# Designing an antibody against an Alteromonas antitoxin domain protein

The target is an antitoxin Xre/MbcA/ParS-like toxin-binding domain-containing protein from Alteromonas.

Target sequence: MTNAELVELLGISVSTLSRRANAGKLGVGESEKVVRLVQMINAGITLFDGNKEKAMSWLKSPSRGLNGIQPITMISTYAGTSEVLAFIGRLEHGVYC

Starting antibody Fv, numbered sequentially along each chain: VH: EVQLVESGGGLVQPGGSLRLSCAASGFTISDYDMSWVRQAPGKGLEWVSVISVGGSTYYADSVKGRFTISRHNSKNTLYLQMNSLRAEDTAVYYCARNPSKRQVWGQGTTVTVSS VL: DIVMTQSPSFLSASVGDRVTITCRASQGERGAIPAWYQQKPGKAPKLLIYAATILRSGVPSRFSGSGSGTEFTLTISSLQPEDFATYYCQQLYRSGRSTFGQGTKLEIK

Structure prediction before any mutation:
């Protein structure tokens, strides 16, 4: 997934993405991955107080809290996405356990 | 205004007990992992204990079995029960939210363990 | 037990210098969250950086964090008079445990 694709998806509501998936414009696996990406990007934007540029930079950078993995690459699975969302929650609130 | 205020420190003999309190205002204490951190005179920071949102508790090896962390949600207060106190427990004790975007520290309360 | 070792323990530097403080964990742990603190005498510690690289709101941009493997660093790109303090690293682990480094005292040369 490219940076251009990430920027485009930020401009599309969850409902818009859902309508396109229902209309058959994306395959089922692609539609699920796009939804996970939007969830991850929104969580990142919240962490950085609405700063989209910092959020995207962080999501694309290797993360020590994720064992050196770039958070954005973890959208490939539901489990990977859930791990990133949990990590962002820990950074927001200091909820570790 | 978010604030943590520790109290309950004082002078105590070796083998004695104290209970420290950390009163929270401006937030609900049970929504955060809460920690005690201490600092002996002229020394560095030492993590002591944490209570998680879910109620799980963890302790540094130096205090395990002697100290108990707890909270009282309706009083919005964190506690540290310290038993079998030793001279090496002499320190300023801080309560804090775990490191995050929203961390806050109290001012500290002093415990002196001396004959 | 994981031991956090800071180096140097003591650092003498001039205003305007670039300063780097290193913290090394005795072993790596998945999901661990490193943090950096500044402490001045008689005051509670101040969180500067959490999750190795994220500057806390209000912390000057001359502070930065980085890390790889078991080693991570705090850098001050151009030292200011108010930066003379003691600095601590902390690692929070998914097990619920946490440890601090021994500290680095930064003084005026």
């Amino acid at each position: 997934m490219t940076n251009a694709e990430l920027v485009e998806l930020l401009g599309i509501s969850v409902s818009t993405l859902s309508r396109r998936a229902n209309a058959g414009k994306l395959g089922v696996g692609e539609s699920e991955k796009v939804v996970r990406l939007v969830q991850m990007i929104n969580a990142g934007i919240t962490l950085f107080d609405g700063n989209k540029e910092k959020a995207m930079s962080w999501l694309k950078s290797p993360s020590r809290g994720l064992n050196g993995i770039q958070p954005i690459t973890m959208i490939s699975t539901y489990a990977g996405t859930s791990e990133v969302l949990a990590f962002i929650g820990r950074l927001e609130h200091g909820v570790y356990c | 205004e978010v604030q943590l205020v520790e109290s309950g420190g004082g002078l105590v003999q070796p083998g004695g007990s104290l209970r420290l309190s950390c009163a929270a205002s401006g937030f609900t204490i049970s929504d955060y992992d809460m920690s005690w951190v201490r600092q002996a005179p002229g020394k560095g920071l030492e993590w002591v204990s944490v209570i998680s949102v879910g109620g799980s508790t963890y302790y540094a090896d130096s205090v395990k079995g002697r100290f108990t962390i707890s909270r009282h949600n309706s009083k919005n207060t964190l506690y540290l029960q310290m038993n079998s106190l030793r001279a090496e427990d002499t320190a300023v004790y801080y309560c804090a939210r775990n490191p995050s975007k929203r961390q806050v520290w109290g001012q500290g309360t002093t415990v002196t363990v001396s004959s | 037990d994981i031991v956090m070792t800071q180096s140097p323990s003591f650092l003498s530097a001039s205003v305007g210098d670039r300063v780097t403080i290193t913290c090394r964990a005795s072993q790596g742990e998945r999901g661990a969250i490193p943090a950096w603190y500044q402490q001045k005498p008689g005051k509670a510690p101040k969180l500067l950086i959490y999750a190795a690289t994220i500057l806390r709101s209000g912390v000057p941009s001359r502070f930065s964090g980085s890390g790889s493997g078991t080693e991570f660093t705090l850098t001050i790109s151009s030292l200011q008079p108010e930066d003379f303090a003691t600095y601590y690293c902390q690692q929070l682990y998914r097990s619920g445990r946490s440890t601090f480094g021994q500290g680095t005292k930064l003084e005026i040369k």

All structures and effects described here are computed predictions, not measurements.

## The heavy chain at the target's C-terminal end

What is the predicted verdict on heavy Asp33Thr: tighter, looser or the same binding as the starting design, our first reference?

Result: Looser. In CDR-H1, Asp33 rests against target Gly94 and Val95 and hydrogen bonds to the Tyr96 backbone. The shorter, branched threonine may not reach as well, but the mutant cannot be placed reliably enough to tell.

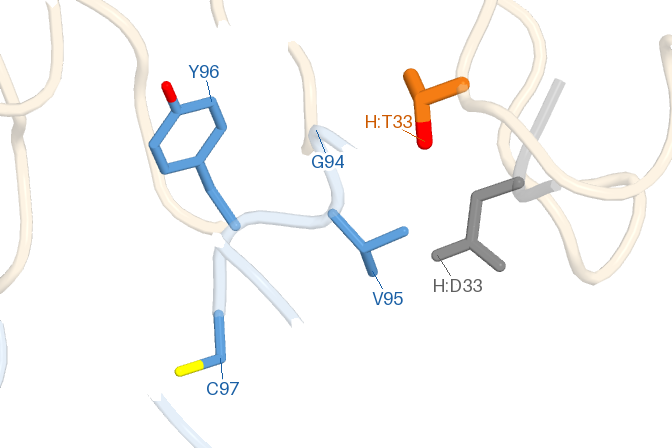
Heavy Asp33Thr near target Gly94 to Cys97, with the old side chain gray, the new one orange and the target's residues blue. The close-ups each come from a single predicted structure, whose polar contacts are dashed; the text goes by what most predictions agree on, which may be fewer bonds.

Is heavy Ser100Ala a predicted improvement over the reference?

Result: No, it is a step backward. Ser100, in CDR-H3, lies against target His93. Alanine removes only a hydroxyl, and with the mutant's position uncertain, the contacts do not explain the loss.

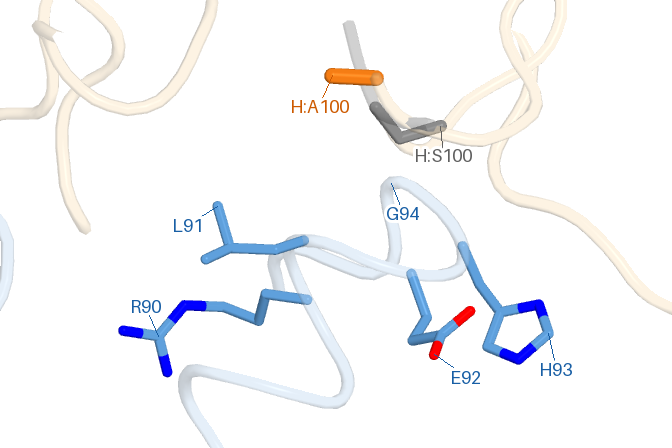
Heavy Ser100Ala laid onto the reference's pose, beside target Arg90 to Gly94.

Would heavy Tyr32Ile be expected to bind better or worse?

Result: Neither; about the same. This CDR-H1 tyrosine only grazes target His93, whereas isoleucine makes a nonpolar contact with Val95. Heavy Arg97 and Asn98 gain hydrogen bonds to the target's backbone while heavy Arg102 loses its bond to His93, so gains and losses may cancel. The reference keeps tyrosine.

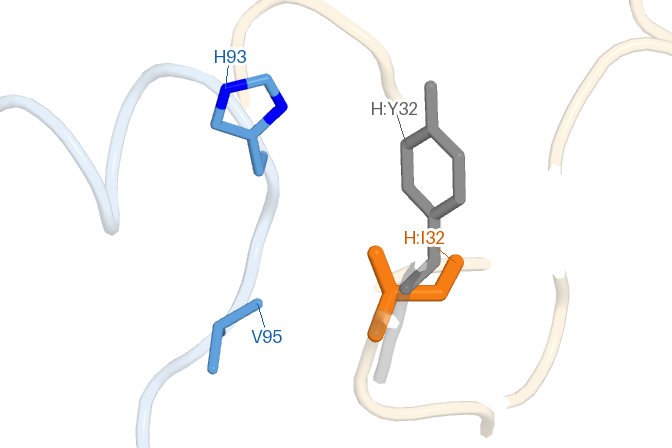
Heavy Tyr32Ile with target His93 and Val95.

## CDR-L1, CDR-L3 and CDR-H3

Should we worry that light Gly31Leu might wreck binding?

Result: No, it seems to leave predicted binding alone. The CDR-L1 glycine brushes target Gly65, and leucine reaches Asn67. Heavy Arg102 meanwhile trades its hydrogen bond to target His93 for contact with Glu92. A polar asparagine probably offers leucine little reward, and glycine stays.

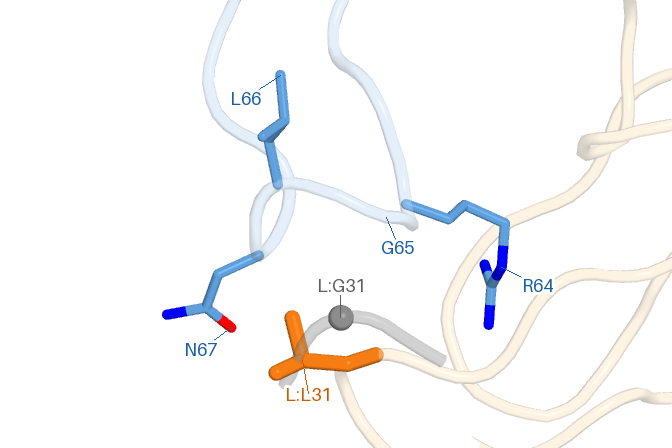
Light Gly31Leu beside target Arg64 to Asn67.

Is the prediction for light Tyr93Asp tighter, looser or unchanged binding?

Result: Looser. Tyr93, in CDR-L3, has only a glancing contact with target Tyr96, and the mutant has no dependable placement. The ring may support the loop in a way that a small, charged aspartate cannot.

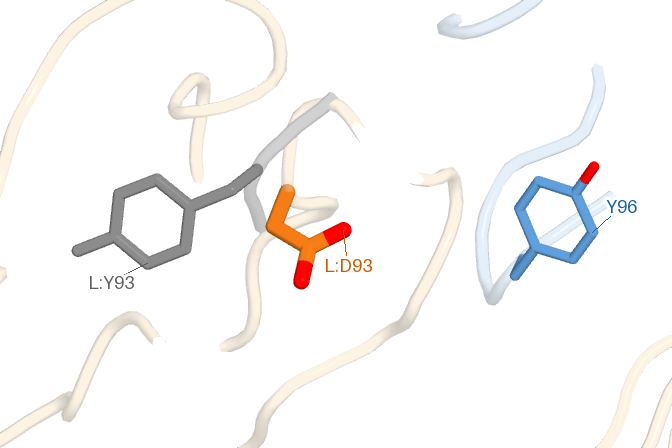
Light Tyr93Asp near target Tyr96.

Does heavy Pro99Val + light Leu92Gln improve on the reference in the model?

Result: Yes, it is an improvement. In CDR-H3, valine skims target Gly94, as proline does, and also Arg90. In CDR-L3, glutamine gives up leucine's contact with target Tyr96.

Elsewhere, light Arg30 meets target Glu83, and light Gly31 forms a backbone-to-backbone hydrogen bond with Gly65. Heavy Ser52 and Asn98 lose contacts, and heavy Arg102 loses its bond to target His93. The antibody appears to lean more on CDR-L1, though neither change can be credited alone. This mutant becomes the reference.

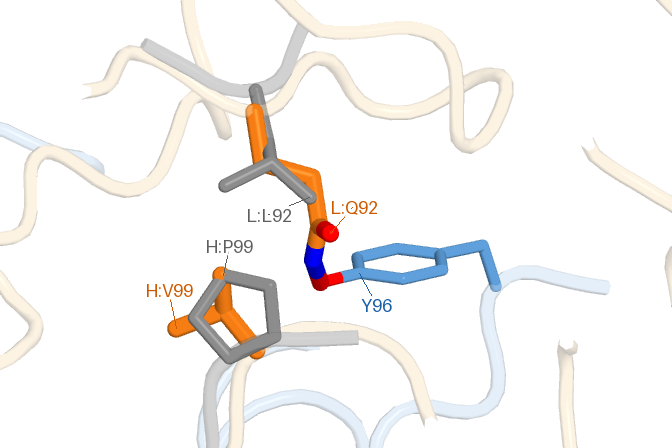
Heavy Pro99Val + light Leu92Gln, shown with target Tyr96.

## CDR-H1 against target His93 to Tyr96

Is heavy Tyr32His predicted to bind better or worse than the new reference?

Result: Neither; about the same. Tyrosine now lies against target His93, and histidine hydrogen bonds to that residue's backbone instead. Heavy Lys101 gains packing with target Asp49, while light Arg30 loses it with Glu83. Position 32 appears permissive, and tyrosine remains.

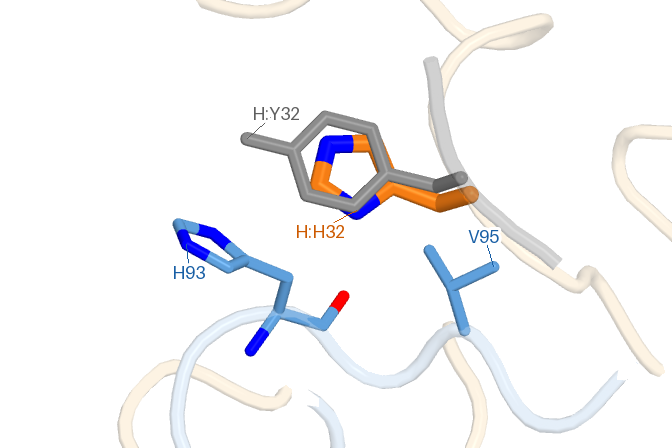
Heavy Tyr32His with target His93 and Val95.

Is there reason to fear that heavy Asp33Tyr will spoil binding?

Result: No, predicted binding holds steady. Aspartate touches target Gly94, Val95 and Tyr96 and bonds to the Tyr96 backbone; tyrosine keeps only the Val95 contact. That hydrogen bond is evidently dispensable here, perhaps because a broad ring against valine compensates in a way threonine could not. Aspartate is retained.

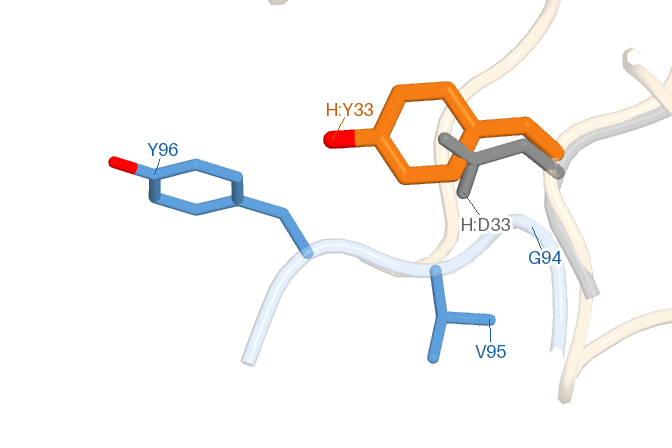
Heavy Asp33Tyr beside target Gly94, Val95 and Tyr96.

## CDR-H2 and the light chain's binding face

What is the computed verdict on heavy Gly54Ser + light Gln92Arg: tighter, looser or the same?

Result: Far looser. Neither Gly54 in CDR-H2 nor Gln92 in CDR-L3 touches the target consistently, and the mutant finds no convincing binding position. Serine might strain a turn, or arginine might be repelled by target Arg90, but the two effects cannot be separated.

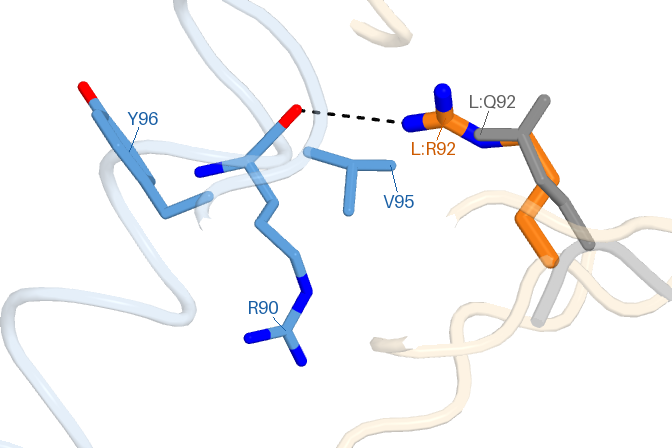
Light Gln92Arg near target Arg90, Val95 and Tyr96.

Is light Arg94Gly expected to be an improvement?

Result: No, it is on par. This CDR-L3 arginine sits close to the like charge of target Arg90. Glycine removes that pairing and just brushes target Tyr96. Either the repulsion is mild or added loop flexibility offsets the relief, and arginine stays.

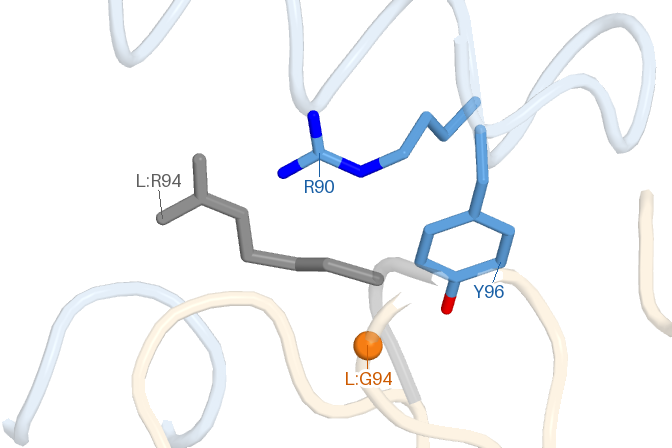
Light Arg94Gly with target Arg90 and Tyr96.

Would light Tyr50Val bind better or worse in the prediction?

Result: Worse than the reference. Framework residue Tyr50 presses on Leu91 in a target helix. Valine is nonpolar but much shorter, so it probably leaves that leucine less covered, although the mutant's placement is too uncertain to confirm this.

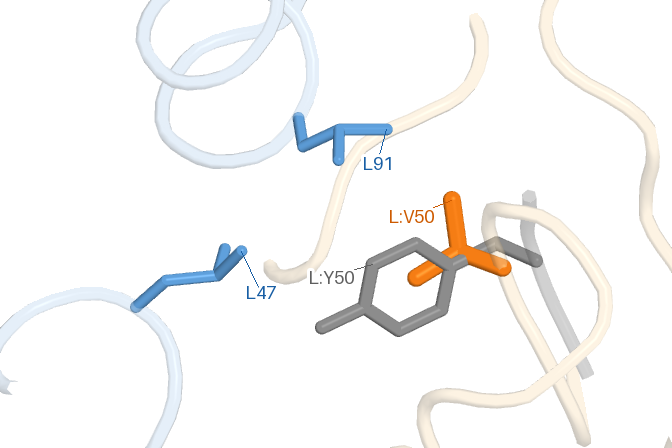
Light Tyr50Val near target Leu47 and Leu91.

Should we be concerned that light Gly31Ile could ruin binding?

Result: Yes, binding is predicted to worsen greatly, and the complex has no reliable arrangement. Gly31 now shares a backbone hydrogen bond with target Gly65. Leucine was tolerated before that bond formed, so the trouble may be the closer fit, isoleucine's branching next to the backbone, or both.

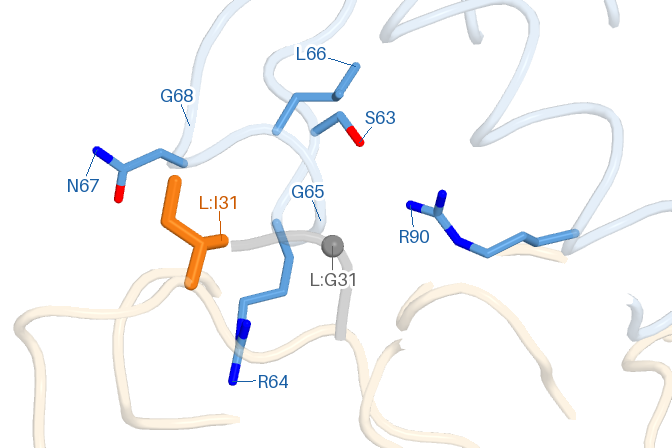
Light Gly31Ile laid onto the reference's pose, beside target Ser63 to Gly68 and Arg90.

## CDR-H3 against target Leu91 to Gly94

Does heavy Ser100Ala, made in the current reference, give tighter, looser or the same predicted binding?

Result: Tighter. Serine lies against target His93, while alanine only grazes Leu91. Neighbouring heavy Val99 now settles against target Glu92 and His93. Heavy Asp33 gains a hydrogen bond to the target's Val95 backbone, though heavy Val53 loses contact with that residue.

The same change was unfavorable in the starting design, which has heavy Pro99 and light Leu92. Its value depends on context, plausibly because the smaller side chain lets Val99 move in. This mutant becomes the reference.

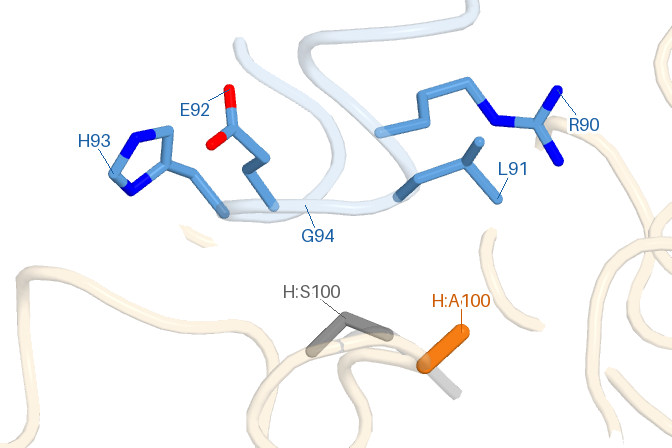
Heavy Ser100Ala beside target Arg90 to Gly94.

Is heavy Asn98Asp + Val99Pro a modelled improvement?

Result: No, it is a step backward. Neither asparagine nor aspartate at 98 holds a target contact. Proline touches target Leu91, His93 and Gly94 but gives up valine's contact with Glu92, and light Phe72 loses target Arg64. The loss fits a preference for valine beside Ala100, but the added negative charge could equally be responsible.

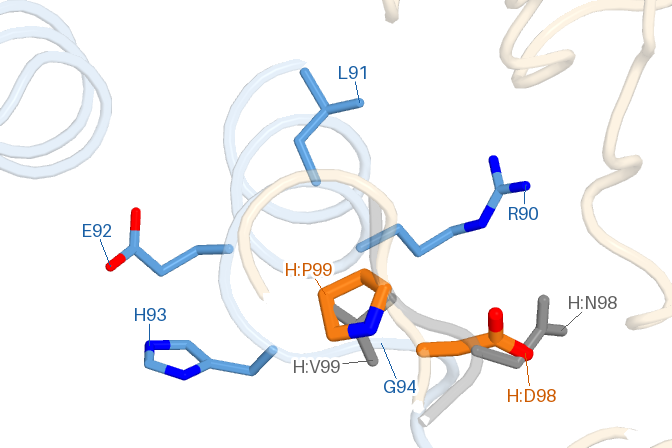
Heavy Asn98Asp + Val99Pro beside target Arg90 to Gly94.

## The light chain at target Arg64, Phe87 and Arg90

Would light Pro34Asp be expected to bind better or worse?

Result: Better than the reference. Proline in CDR-L1 rests against Arg64 in a target loop. Aspartate keeps that contact and adds a salt bridge, which likely outweighs the loss of light Gln91's hydrogen bond to the same arginine. This mutant becomes the reference.

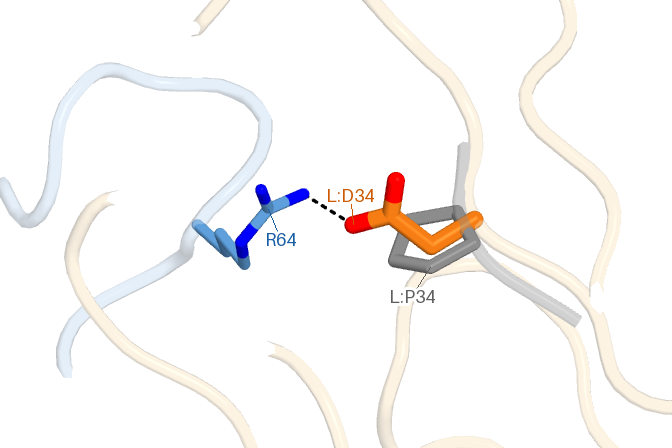
Light Pro34Asp with target Arg64.

Should we worry about heavy Gln103Gly + light Ile33Tyr?

Result: Yes, binding is predicted to become far worse. Heavy position 103, in CDR-H3, has no lasting target contact with either residue. Light Ile33, in CDR-L1, nestles against target Phe87, Arg90 and Leu91, whereas tyrosine keeps only Leu91. A poor fit for the larger ring is a reasonable suspect, though glycine may also loosen CDR-H3.

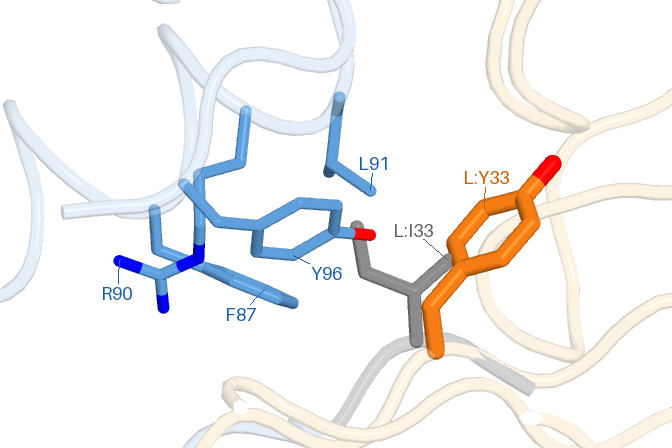
Light Ile33Tyr near target Phe87, Arg90, Leu91 and Tyr96.

What is the predicted verdict on light Arg94Lys: tighter, looser or the same?

Result: The same. Arginine now lies against target Arg90 despite their like charges. Lysine keeps the contact without the close approach of charges. As with glycine, easing that pairing brings no clear benefit, so arginine remains.

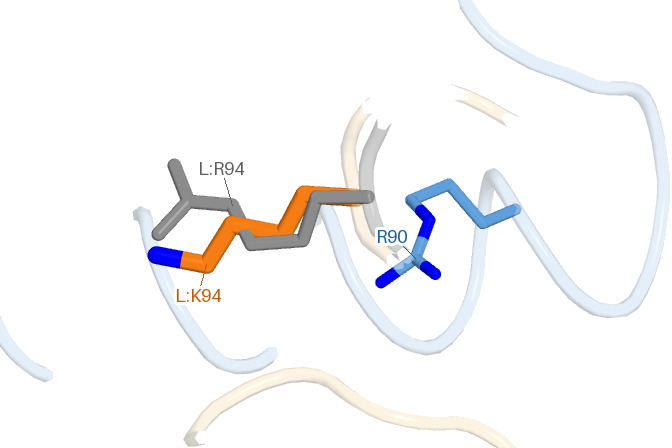
Light Arg94Lys with target Arg90.

## What this target wants from a binder

The best design carries heavy Pro99Val + Ser100Ala and light Pro34Asp + Leu92Gln. It is predicted to bind far better than the start, with moderate confidence in the modelled interface.

Its sequence is: VH: EVQLVESGGGLVQPGGSLRLSCAASGFTISDYDMSWVRQAPGKGLEWVSVISVGGSTYYADSVKGRFTISRHNSKNTLYLQMNSLRAEDTAVYYCARNVAKRQVWGQGTTVTVSS VL: DIVMTQSPSFLSASVGDRVTITCRASQGERGAIDAWYQQKPGKAPKLLIYAATILRSGVPSRFSGSGSGTEFTLTISSLQPEDFATYYCQQQYRSGRSTFGQGTKLEIK

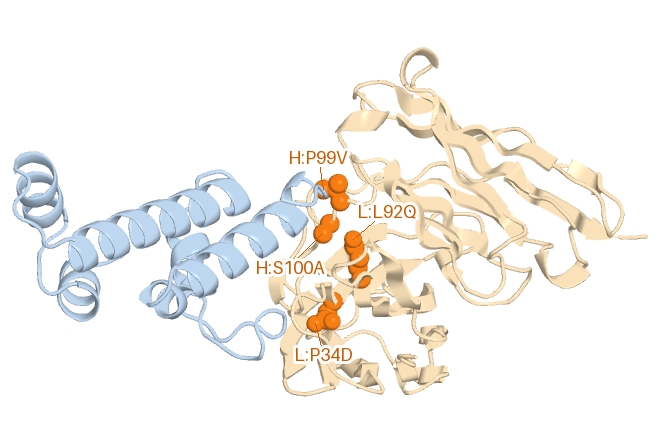
The final complex, with the target pale blue, the antibody pale orange and the side chains that differ from the start as orange spheres.

The predictions favor close-fitting nonpolar cover for the target's helices. Light Ile33, Tyr50 and Ala51 surround target Leu91, with Ile33 and Ala51 also meeting Phe87, while light Ile54 covers Phe48 and Trp58.

They also favor complementary charges, most clearly light Asp34 against target Arg64. Heavy Lys101 forms salt bridges with target Asp49 and Glu92 and hydrogen bonds to the backbone of Thr46, Leu47 and Leu91, while light Arg30 pairs with target Glu83. Neither was changed, so their importance is inferred from contacts alone.

In the loops, the predictions favor glycine at light 31 against the target's Gly65 backbone, and heavy Val99 with a small Ala100 near target Glu92 and His93. Light Gln92 arrived with Val99, so its own contribution is unknown. Heavy 32 and light 94 tolerate varied side chains.

The predictions disfavor threonine at heavy 33, isoleucine at light 31, valine at light 50 and aspartate at light 93. Serine at heavy 54, arginine at light 92, aspartate at heavy 98, glycine at heavy 103 and tyrosine at light 33 are suspect, but each was tested only alongside another change.